# Shaping a minibinder for a putative pre-16S rRNA nuclease

The target is a putative pre-16S rRNA nuclease from the Parcubacteria group, or possibly one domain of it.

Target sequence: MRILAIDFGEKHIGCAIADSNGHVATKLPTLEVVSMHDAVSRVGIVVKSEHIDLVVLGLPLSFQFEQTPMCEIVRTFANALAAATGVRIAFVNEILSSDLSKQFMHAQKDHSVSAQILLQDYLDKTDERIT

The site combines a largely helical stretch, from Leu100 to Asp127, with a loop running from His23 to Lys27. The binder is a helical protein of 91 residues.

Starting sequence: MKEEKLRRVEELLERAYEKIERNEPDSREMLEIIELLIELEEDPELRRVAKLIRRKYREAISRPKLSKAEARRYLMMAINMHQSIKERAEQ

Structure prediction before any mutation:
């Protein structure tokens, strides 16, 4: 199973990829986009070219698990991507990232590093349930 | 010197990956990787975070057992730093 993680932004789409039997996420180039339609189209190309079975998207919930305005934008993107490609979507709560991971993300200033961390957290939780 | 350190990190990362997947993480090896990355990192903010990773790693290995998931996370961060430093050096 091939998994693509997306750190969605309105101008920058961070991307990371892993095989479900792969244990370490690798970053892909960040996509520079000009619109929601552009984001869906360009990520859809990645979904098809990389044979992605699952897209993992971070939801930027507040500390108290409240929806943020960005959550609605992410859901709109997800619905459009699924409609365009048929790919399965899973949402993950970004607030669960460790303090170290957050500092690492912030210092890198690279949306694909953010996607990589998100994917690594997803892979680690999935592996714990199987192992 | 710089290229030699980058190649050394690459070699150590490959070995670390194999050991972690066998559930036999080598903490001395990971510390060597992190030390080399601190030496190689020229951006002050990224170097500060590399030093934070070193401190957190030392705390994690002071406990009885570093889990496979924890070890993979430190490896992921080390791989990313190595790749980022290599990319900047090639500009």
């Amino acid at each position: 199973m091939r998994i693509l993680a997306i750190d969605f932004g309105e101008k920058h789409i961070g991307c990371a990829i892993a095989d479900s039997n792969g244990h370490v996420a690798t970053k892909l180039p960040t996509l520079e986009v000009v619109s929601m339609h552009d984001a869906v189209s360009r990520v859809g190309i990645v979904v098809k070219s990389e044979h992605i079975d699952l897209v993992v998207l971070g939801l930027p919930l507040s500390f108290q698990f409240e929806q943020t305005p960005m959550c609605e934008i992410v859901r709109t993107f997800a619905n459009a991507l699924a409609a365009a490609t048929g790919v399965r979507i899973a949402f993950v709560n970004e607030i669960l990232s460790s303090d170290l991971s957050k500092q690492f993300m912030h210092a890198q200033k690279d949306h694909s590093v953010s996607a990589q961390i998100l994917l690594q957290d997803y892979l680690d939780k999935t592996d714990e349930r199987i192992t | 010197m710089k290229e030699e350190k980058l190649r050394r990190v690459e070699e150590l990362l490959e070995r670390a990956y194999e050991k972690i997947e066998r559930n036999e993480p080598d903490s001395r090896e990971m510390l060597e990787i992190i030390e080399l990355l601190i030496e190689l990192e020229e951006d002050p903010e990224l170097r500060r975070v590399a030093k934070l990773i070193r401190r957190k790693y030392r705390e994690a290995i002071s406990r009885p057992k570093l889990s496979k998931a924890e070890a993979r996370r430190y490896l992921m961060m080390a791989i990313n730093m190595h790749q980022s430093i290599k990319e900047r050096a090639e500009q």

All structures and outcomes here are model predictions, untested by experiment. Each mutant is made from, and compared with, the baseline, meaning the best design so far. Replacements are always in the binder.

## 1. Position 21

Problem: The starting design has no reliable placement on the target, so Glu21, in helix 1, has no known partner. Would histidine in place of Glu21 make predicted binding worse or better?

Solution: Neither, and the baseline stands. Histidine only grazes target Asn21, Gly22 and His23, probably too lightly to matter.

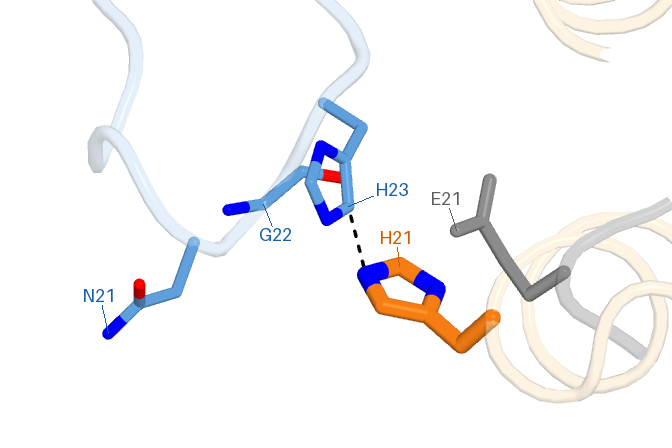
Histidine in place of Glu21 near target Asn21, Gly22 and His23, with the old side chain gray, the new one orange and target residues blue. Each close-up shows one of several predicted models, with close polar atoms joined by dashes; only those that persist from model to model count as bonds in the text.

## 2. Position 76

Problem: Met76, in helix 4, also has no assignable contacts. Would serine in place of Met76 change predicted binding?

Solution: Yes, it is weaker, so methionine stays. The mutant has no reliable placement either, leaving no contacts to explain the loss.

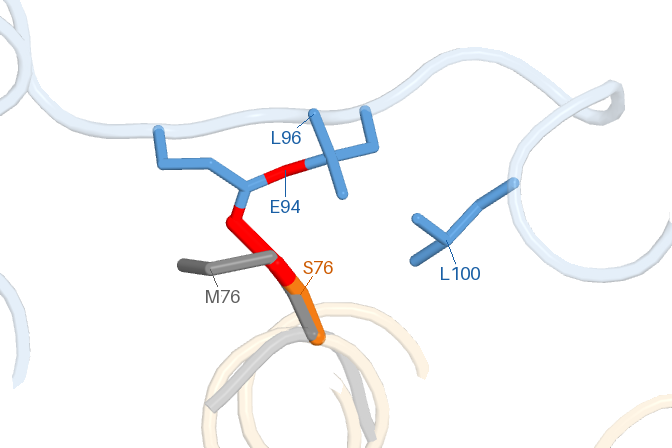
Serine in place of Met76 with target Glu94, Leu96 and Leu100, the old binder overlaid on the new pose.

## 3. Position 17

Problem: Tyr17 sits in helix 1, its partners unknown. Does modelled binding get worse or better with proline in place of Tyr17?

Solution: Better, most likely, and this becomes the baseline, with an interface clear enough to read. Proline itself makes no consistent target contact. It tends to bend or break helices, so the benefit may come indirectly from reshaping helix 1.

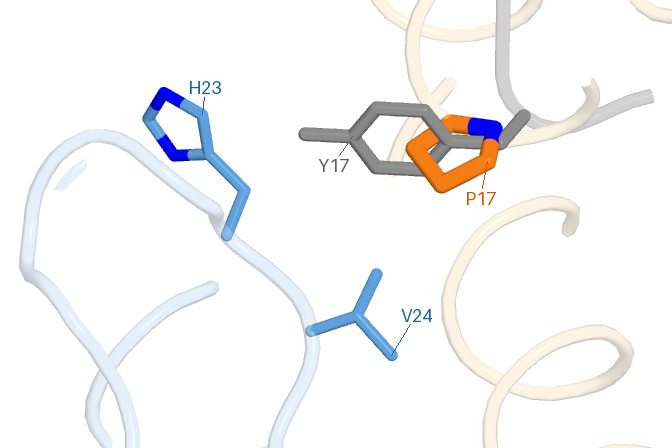
Proline in place of Tyr17, with target His23 and Val24.

## 4. Position 83

Problem: Gln83, in helix 4, brushes target Lys27. Is predicted binding impaired by glutamate in place of Gln83?

Solution: No, it is preserved, and the baseline is unchanged. Glutamate could pair with lysine, but it too only brushes Lys27, which may be why the charge adds nothing.

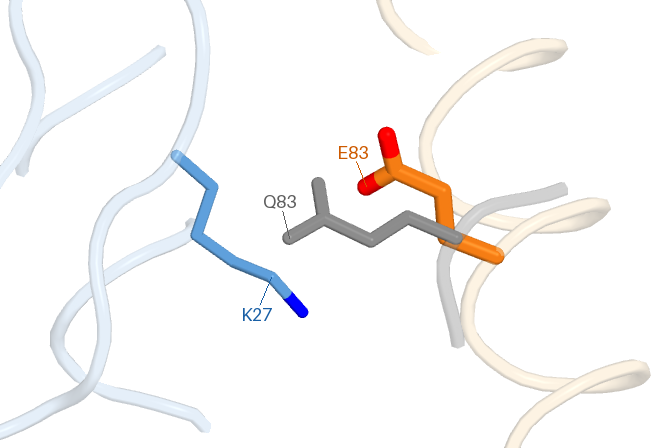
Glutamate in place of Gln83, with target Lys27.

## 5. Position 76

Problem: Met76 now rests against target Gln116, Ile117 and Gln120. Does tyrosine in place of Met76 help predicted binding, hurt it or leave it alone?

Solution: It hurts and is dropped. The binder loses its defined placement. A broad, rigid ring may fit poorly where flexible methionine can bend around its neighbours.

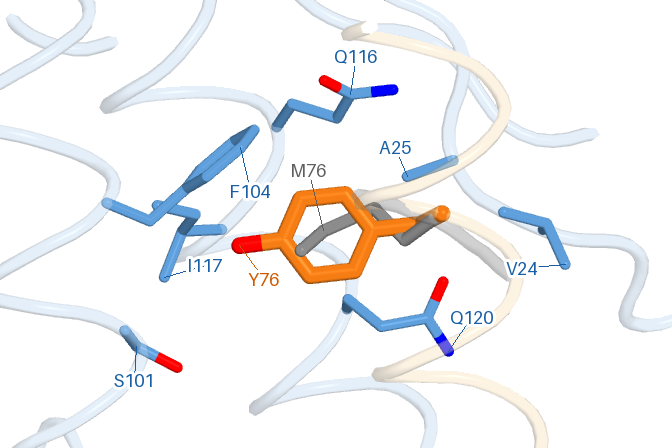
Tyrosine in place of Met76, with target residues including Gln116, Ile117 and Gln120.

## 6. Positions 72 and 83

Problem: Arg72, in helix 4, lies against target His23 and Val24 and forms salt bridges with Asp124 and Asp127, while Gln83 skims Lys27. What happens to modelled binding with methionine in place of Arg72 and glutamate in place of Gln83?

Solution: It decreases sharply, and neither is kept. No dependable pose remains. Glutamate alone was neutral, so suspicion falls on methionine, which has no positive charge to offer the aspartates.

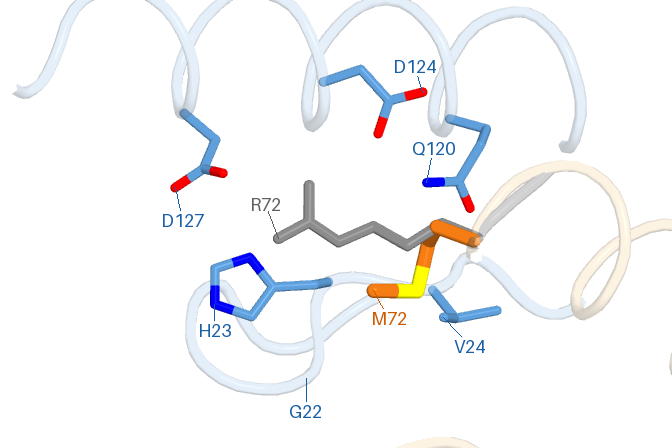
Methionine in place of Arg72, overlaid on the earlier pose, with target residues including His23, Val24, Asp124 and Asp127.

## 7. Position 53

Problem: Ile53, in helix 3, presses on target Phe104. Would arginine in place of Ile53 make predicted binding worse or better?

Solution: Much worse, so isoleucine stays. The model cannot place this mutant with confidence. A long, charged side chain probably suits this hydrophobic contact poorly, because burying charge is costly.

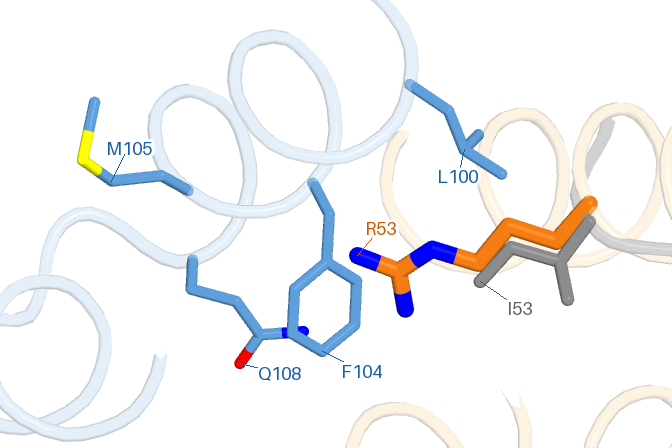
Arginine in place of Ile53, overlaid on the earlier pose, with target Leu100, Phe104, Met105 and Gln108.

## 8. Position 75

Problem: Leu75, in helix 4, touches target Val24. Would valine in place of Leu75 leave the binder's predicted binding any different?

Solution: Essentially no, and leucine stays. Valine still reaches Val24, which the binder's Pro17 now touches too. Either hydrophobic side chain seems adequate here.

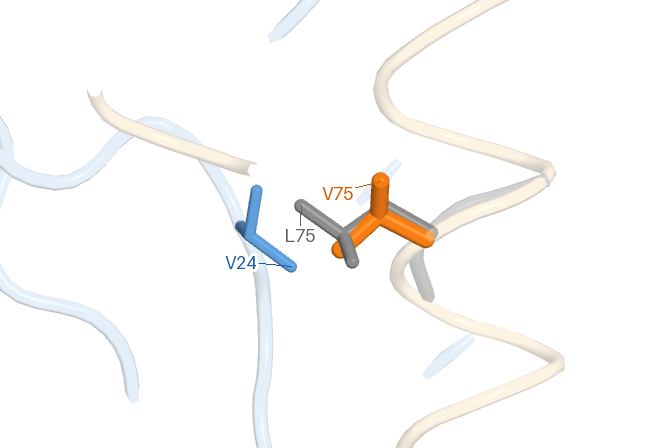
Valine in place of Leu75, with target Val24.

## 9. Position 45

Problem: Glu45, in helix 3, has no consistent target contact. Does modelled binding get worse or better with asparagine in place of Glu45?

Solution: Far worse, most likely, and the replacement is dropped. The pose becomes uncertain, which the contacts do not explain. Asparagine may destabilize the helix, or the lost negative charge may matter at a distance.

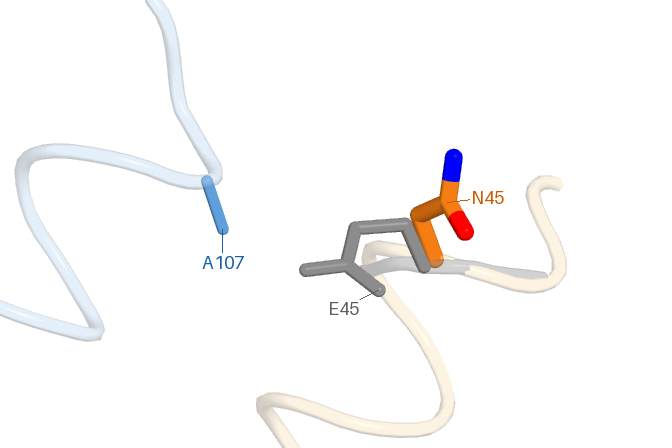
Asparagine in place of Glu45, overlaid on the earlier pose, with target Ala107.

## 10. Positions 52 and 72

Problem: Leu52, in helix 3, contacts target Leu100 and Gln103, and Arg72 still meets His23, Val24, Asp124 and Asp127. Is predicted binding impaired by isoleucine in place of Leu52 together with valine in place of Arg72?

Solution: Yes, severely, and both are discarded. The mutant finds no settled position. Valine cannot form salt bridges, and both new residues branch near the backbone, which can strain a helix, but their effects cannot be separated.

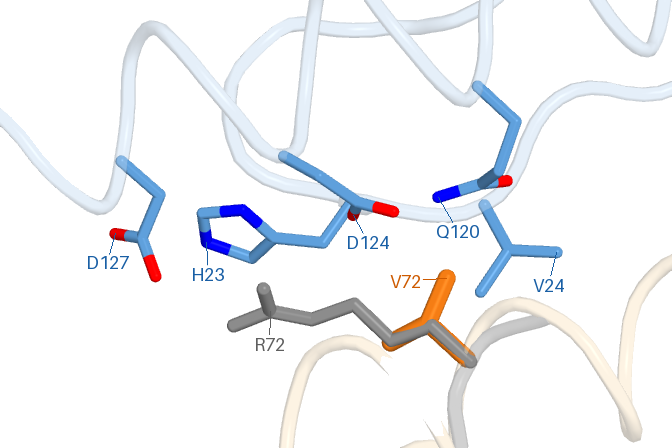
Valine in place of Arg72, overlaid on the earlier pose, with target His23, Val24, Gln120, Asp124 and Asp127.

## 11. Positions 46 and 84

Problem: Leu46, in helix 3, rests on target Ala107 and Gln108, and Ser84, in helix 4, grazes Gln108. How do valine in place of Leu46 and threonine in place of Ser84 rate for predicted binding: helpful, harmful or neutral?

Solution: Helpful, and both enter the baseline. Valine keeps only the Ala107 contact, while threonine hydrogen-bonds to target Lys27. The binder's Glu45 gains contact with Ala107, Val49 with Gln103 and Ile53 with Leu100, though Leu52 leaves Gln103. The new bond and a reseated helix 3 may both contribute, so neither replacement gets sole credit.

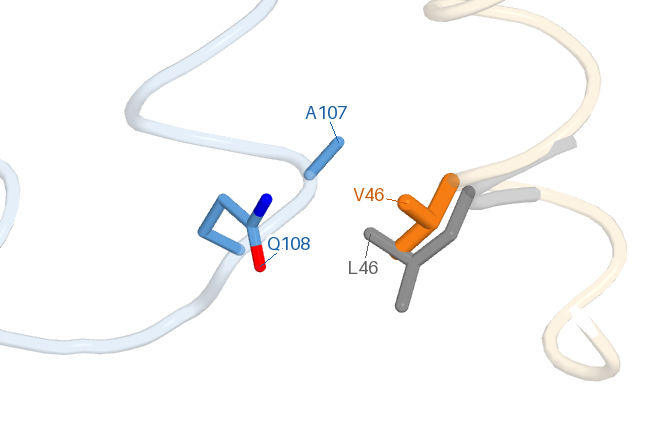
Valine in place of Leu46, with target Ala107 and Gln108.

## 12. Position 52

Problem: Leu52 now leans on target Leu100. What happens to modelled binding with lysine in place of Leu52?

Solution: It decreases steeply, so leucine stays. No reliable pose survives. Lysine brings a charge to a greasy contact, and the position seems to prefer leucine's shape and nonpolar character.

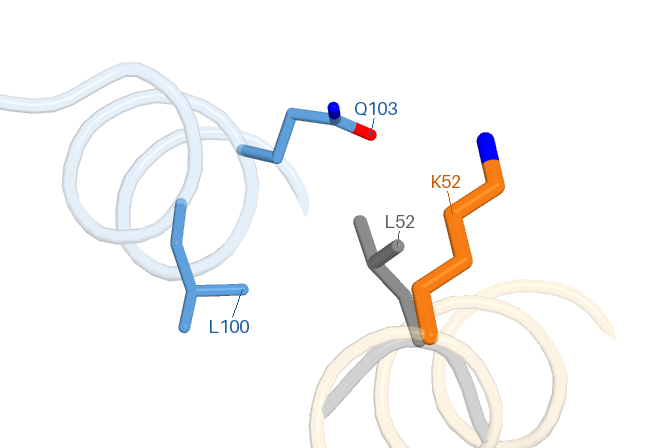
Lysine in place of Leu52, overlaid on the earlier pose, with target Leu100 and Gln103.

## 13. Position 80

Problem: Asn80, in helix 4, touches target Lys27 and Phe104 and hydrogen-bonds to Gln108 and Gln116. Would serine in place of Asn80 make predicted binding worse or better?

Solution: Much better, and this is the new baseline. Serine keeps the Phe104 contact and the bond to Gln116, giving up Lys27 and Gln108. The smaller side chain may relieve crowding, a gain that could outweigh a lost hydrogen bond.

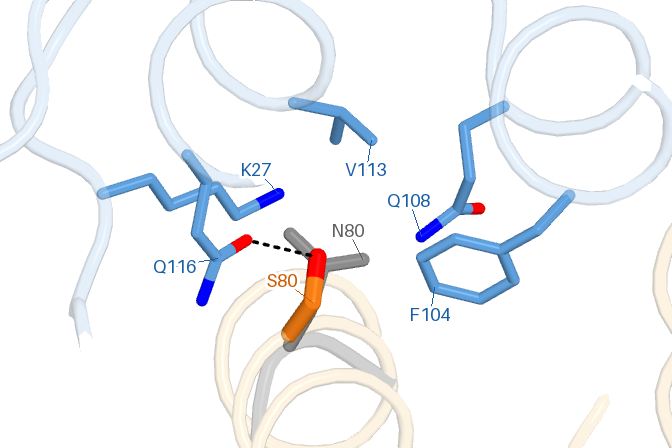
Serine in place of Asn80, with target Lys27, Phe104, Gln108, Val113 and Gln116.

## 14. Position 77

Problem: Met77, in helix 4, sits against target Leu100 and Phe104. Would phenylalanine in place of Met77 change predicted binding?

Solution: Yes, it is stronger, and phenylalanine is carried forward. The ring keeps those partners and adds Ser101, while the binder's Val46 reaches Gln108 and Arg73 reaches Gln120. An aromatic side chain probably covers this hydrophobic patch more fully.

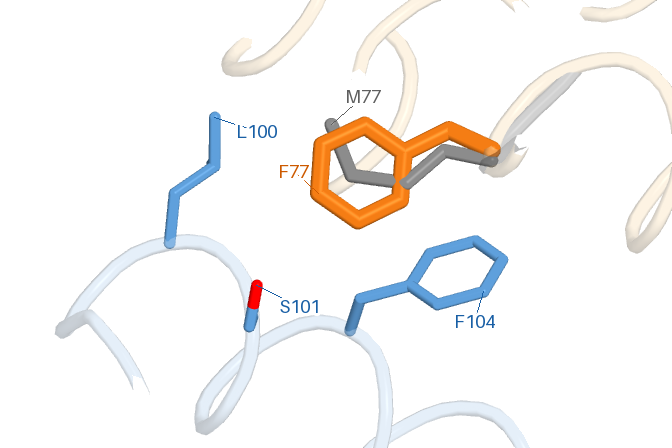
Phenylalanine in place of Met77, with target Leu100, Ser101 and Phe104.

## 15. Position 76

Problem: Met76 still lies across target Gln116, Ile117 and Gln120. Does modelled binding get worse or better with isoleucine in place of Met76?

Solution: Worse, most likely, so methionine stays. Isoleucine keeps Ile117 and Gln120 but misses Gln116, and the binder's Arg72 loses Val24 while gaining a salt bridge to Asp124. With serine and tyrosine also faring worse, the position appears to want a long, slim, flexible side chain.

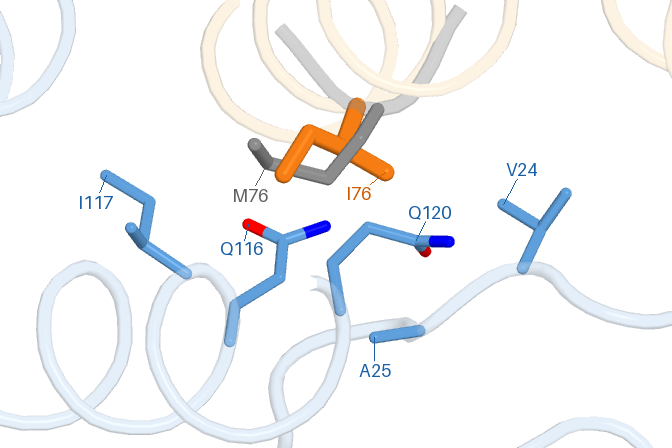
Isoleucine in place of Met76, with target Val24, Ala25, Gln116, Ile117 and Gln120.

## 16. Positions 72 and 84

Problem: Arg72 contacts target His23 and Val24 and pairs with Asp127, while Thr84 hydrogen-bonds to Lys27. Is predicted binding impaired by threonine in place of Arg72 plus aspartate in place of Thr84?

Solution: Yes, greatly, and neither is kept. The binder shifts, Thr72 retains only Val24, and its Glu21 loses target His23. Asp84 forms a salt bridge with Lys27 and a hydrogen bond to Gln108, but sits near the like charge of target Asp110. That repulsion, the missing arginine or both could be responsible.

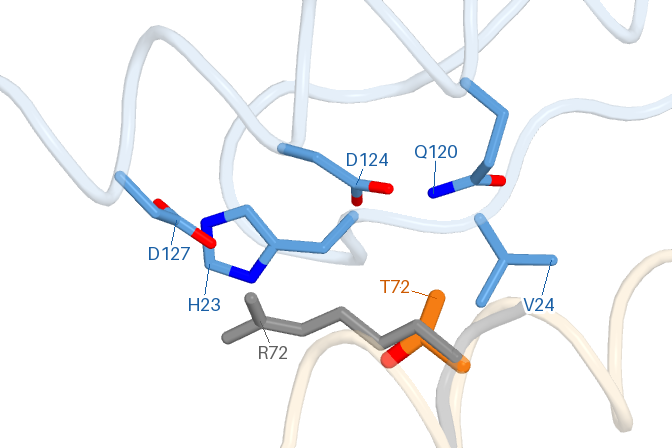
Threonine in place of Arg72, with target His23, Val24, Gln120, Asp124 and Asp127.

## 17. Position 21

Problem: In this baseline, Glu21 rests against target His23. Does histidine in place of Glu21 help predicted binding, hurt it or prove neutral?

Solution: It is neutral, and glutamate stays. Histidine holds no steady contact, suggesting that the touch on His23 contributes little.

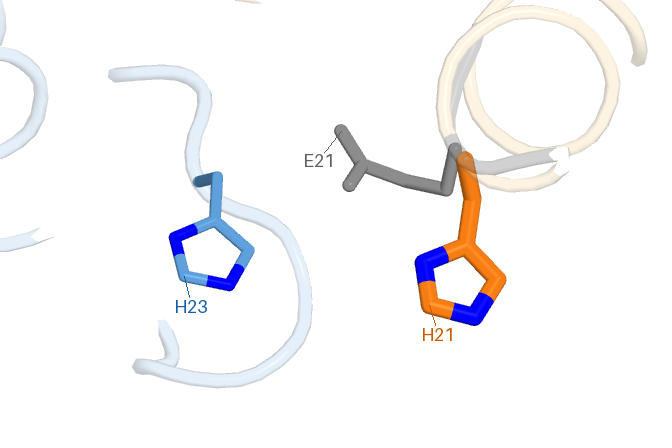
Histidine in place of Glu21, with target His23.

## What this target wants from a binder

The best design is the mutant from trial 14, which carries Pro17, Val46, Phe77, Ser80 and Thr84. It is predicted to bind far better than the starting design, through a confidently modelled interface.

Final sequence: MKEEKLRRVEELLERAPEKIERNEPDSREMLEIIELLIELEEDPEVRRVAKLIRRKYREAISRPKLSKAEARRYLMFAISMHQTIKERAEQ

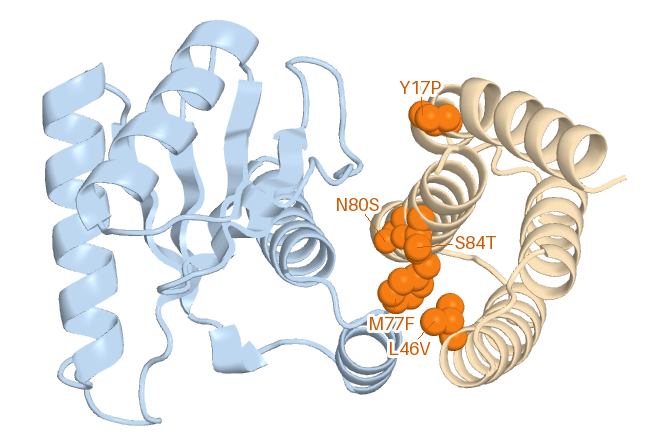
The final complex, with the target pale blue, the binder pale orange and side chains that differ from the start as orange spheres.

The predictions favor an interface carried by binder helices 3 and 4. Target Leu100 and Phe104 call for hydrophobic cover, supplied by Val49, Leu52, Ile53, Met81 and aromatic Phe77. Flexible Met76 suits target Gln116, Ile117 and Gln120, and Leu75 or a valine there suits Val24.

Polar positions call for particular sizes and charges. Small Ser80 bonds to target Gln116, and uncharged Gln83 and Thr84 bond to Lys27, though Thr84 is only tested alongside Val46. Arg72 pairs with target Asp127, Arg73 with Asp121 and Asp124, and Glu45 with Lys109. Pro17 is favored, apparently for an indirect reason.

The predictions argue against positive charge at binder positions 52 and 53, asparagine at 45 or 80, and small, branched or aromatic residues at 76. Negative charge near target Asp110 deserves caution. Every mutant lacking Arg72 fares far worse, and although each carries another replacement too, the predictions favor keeping that arginine.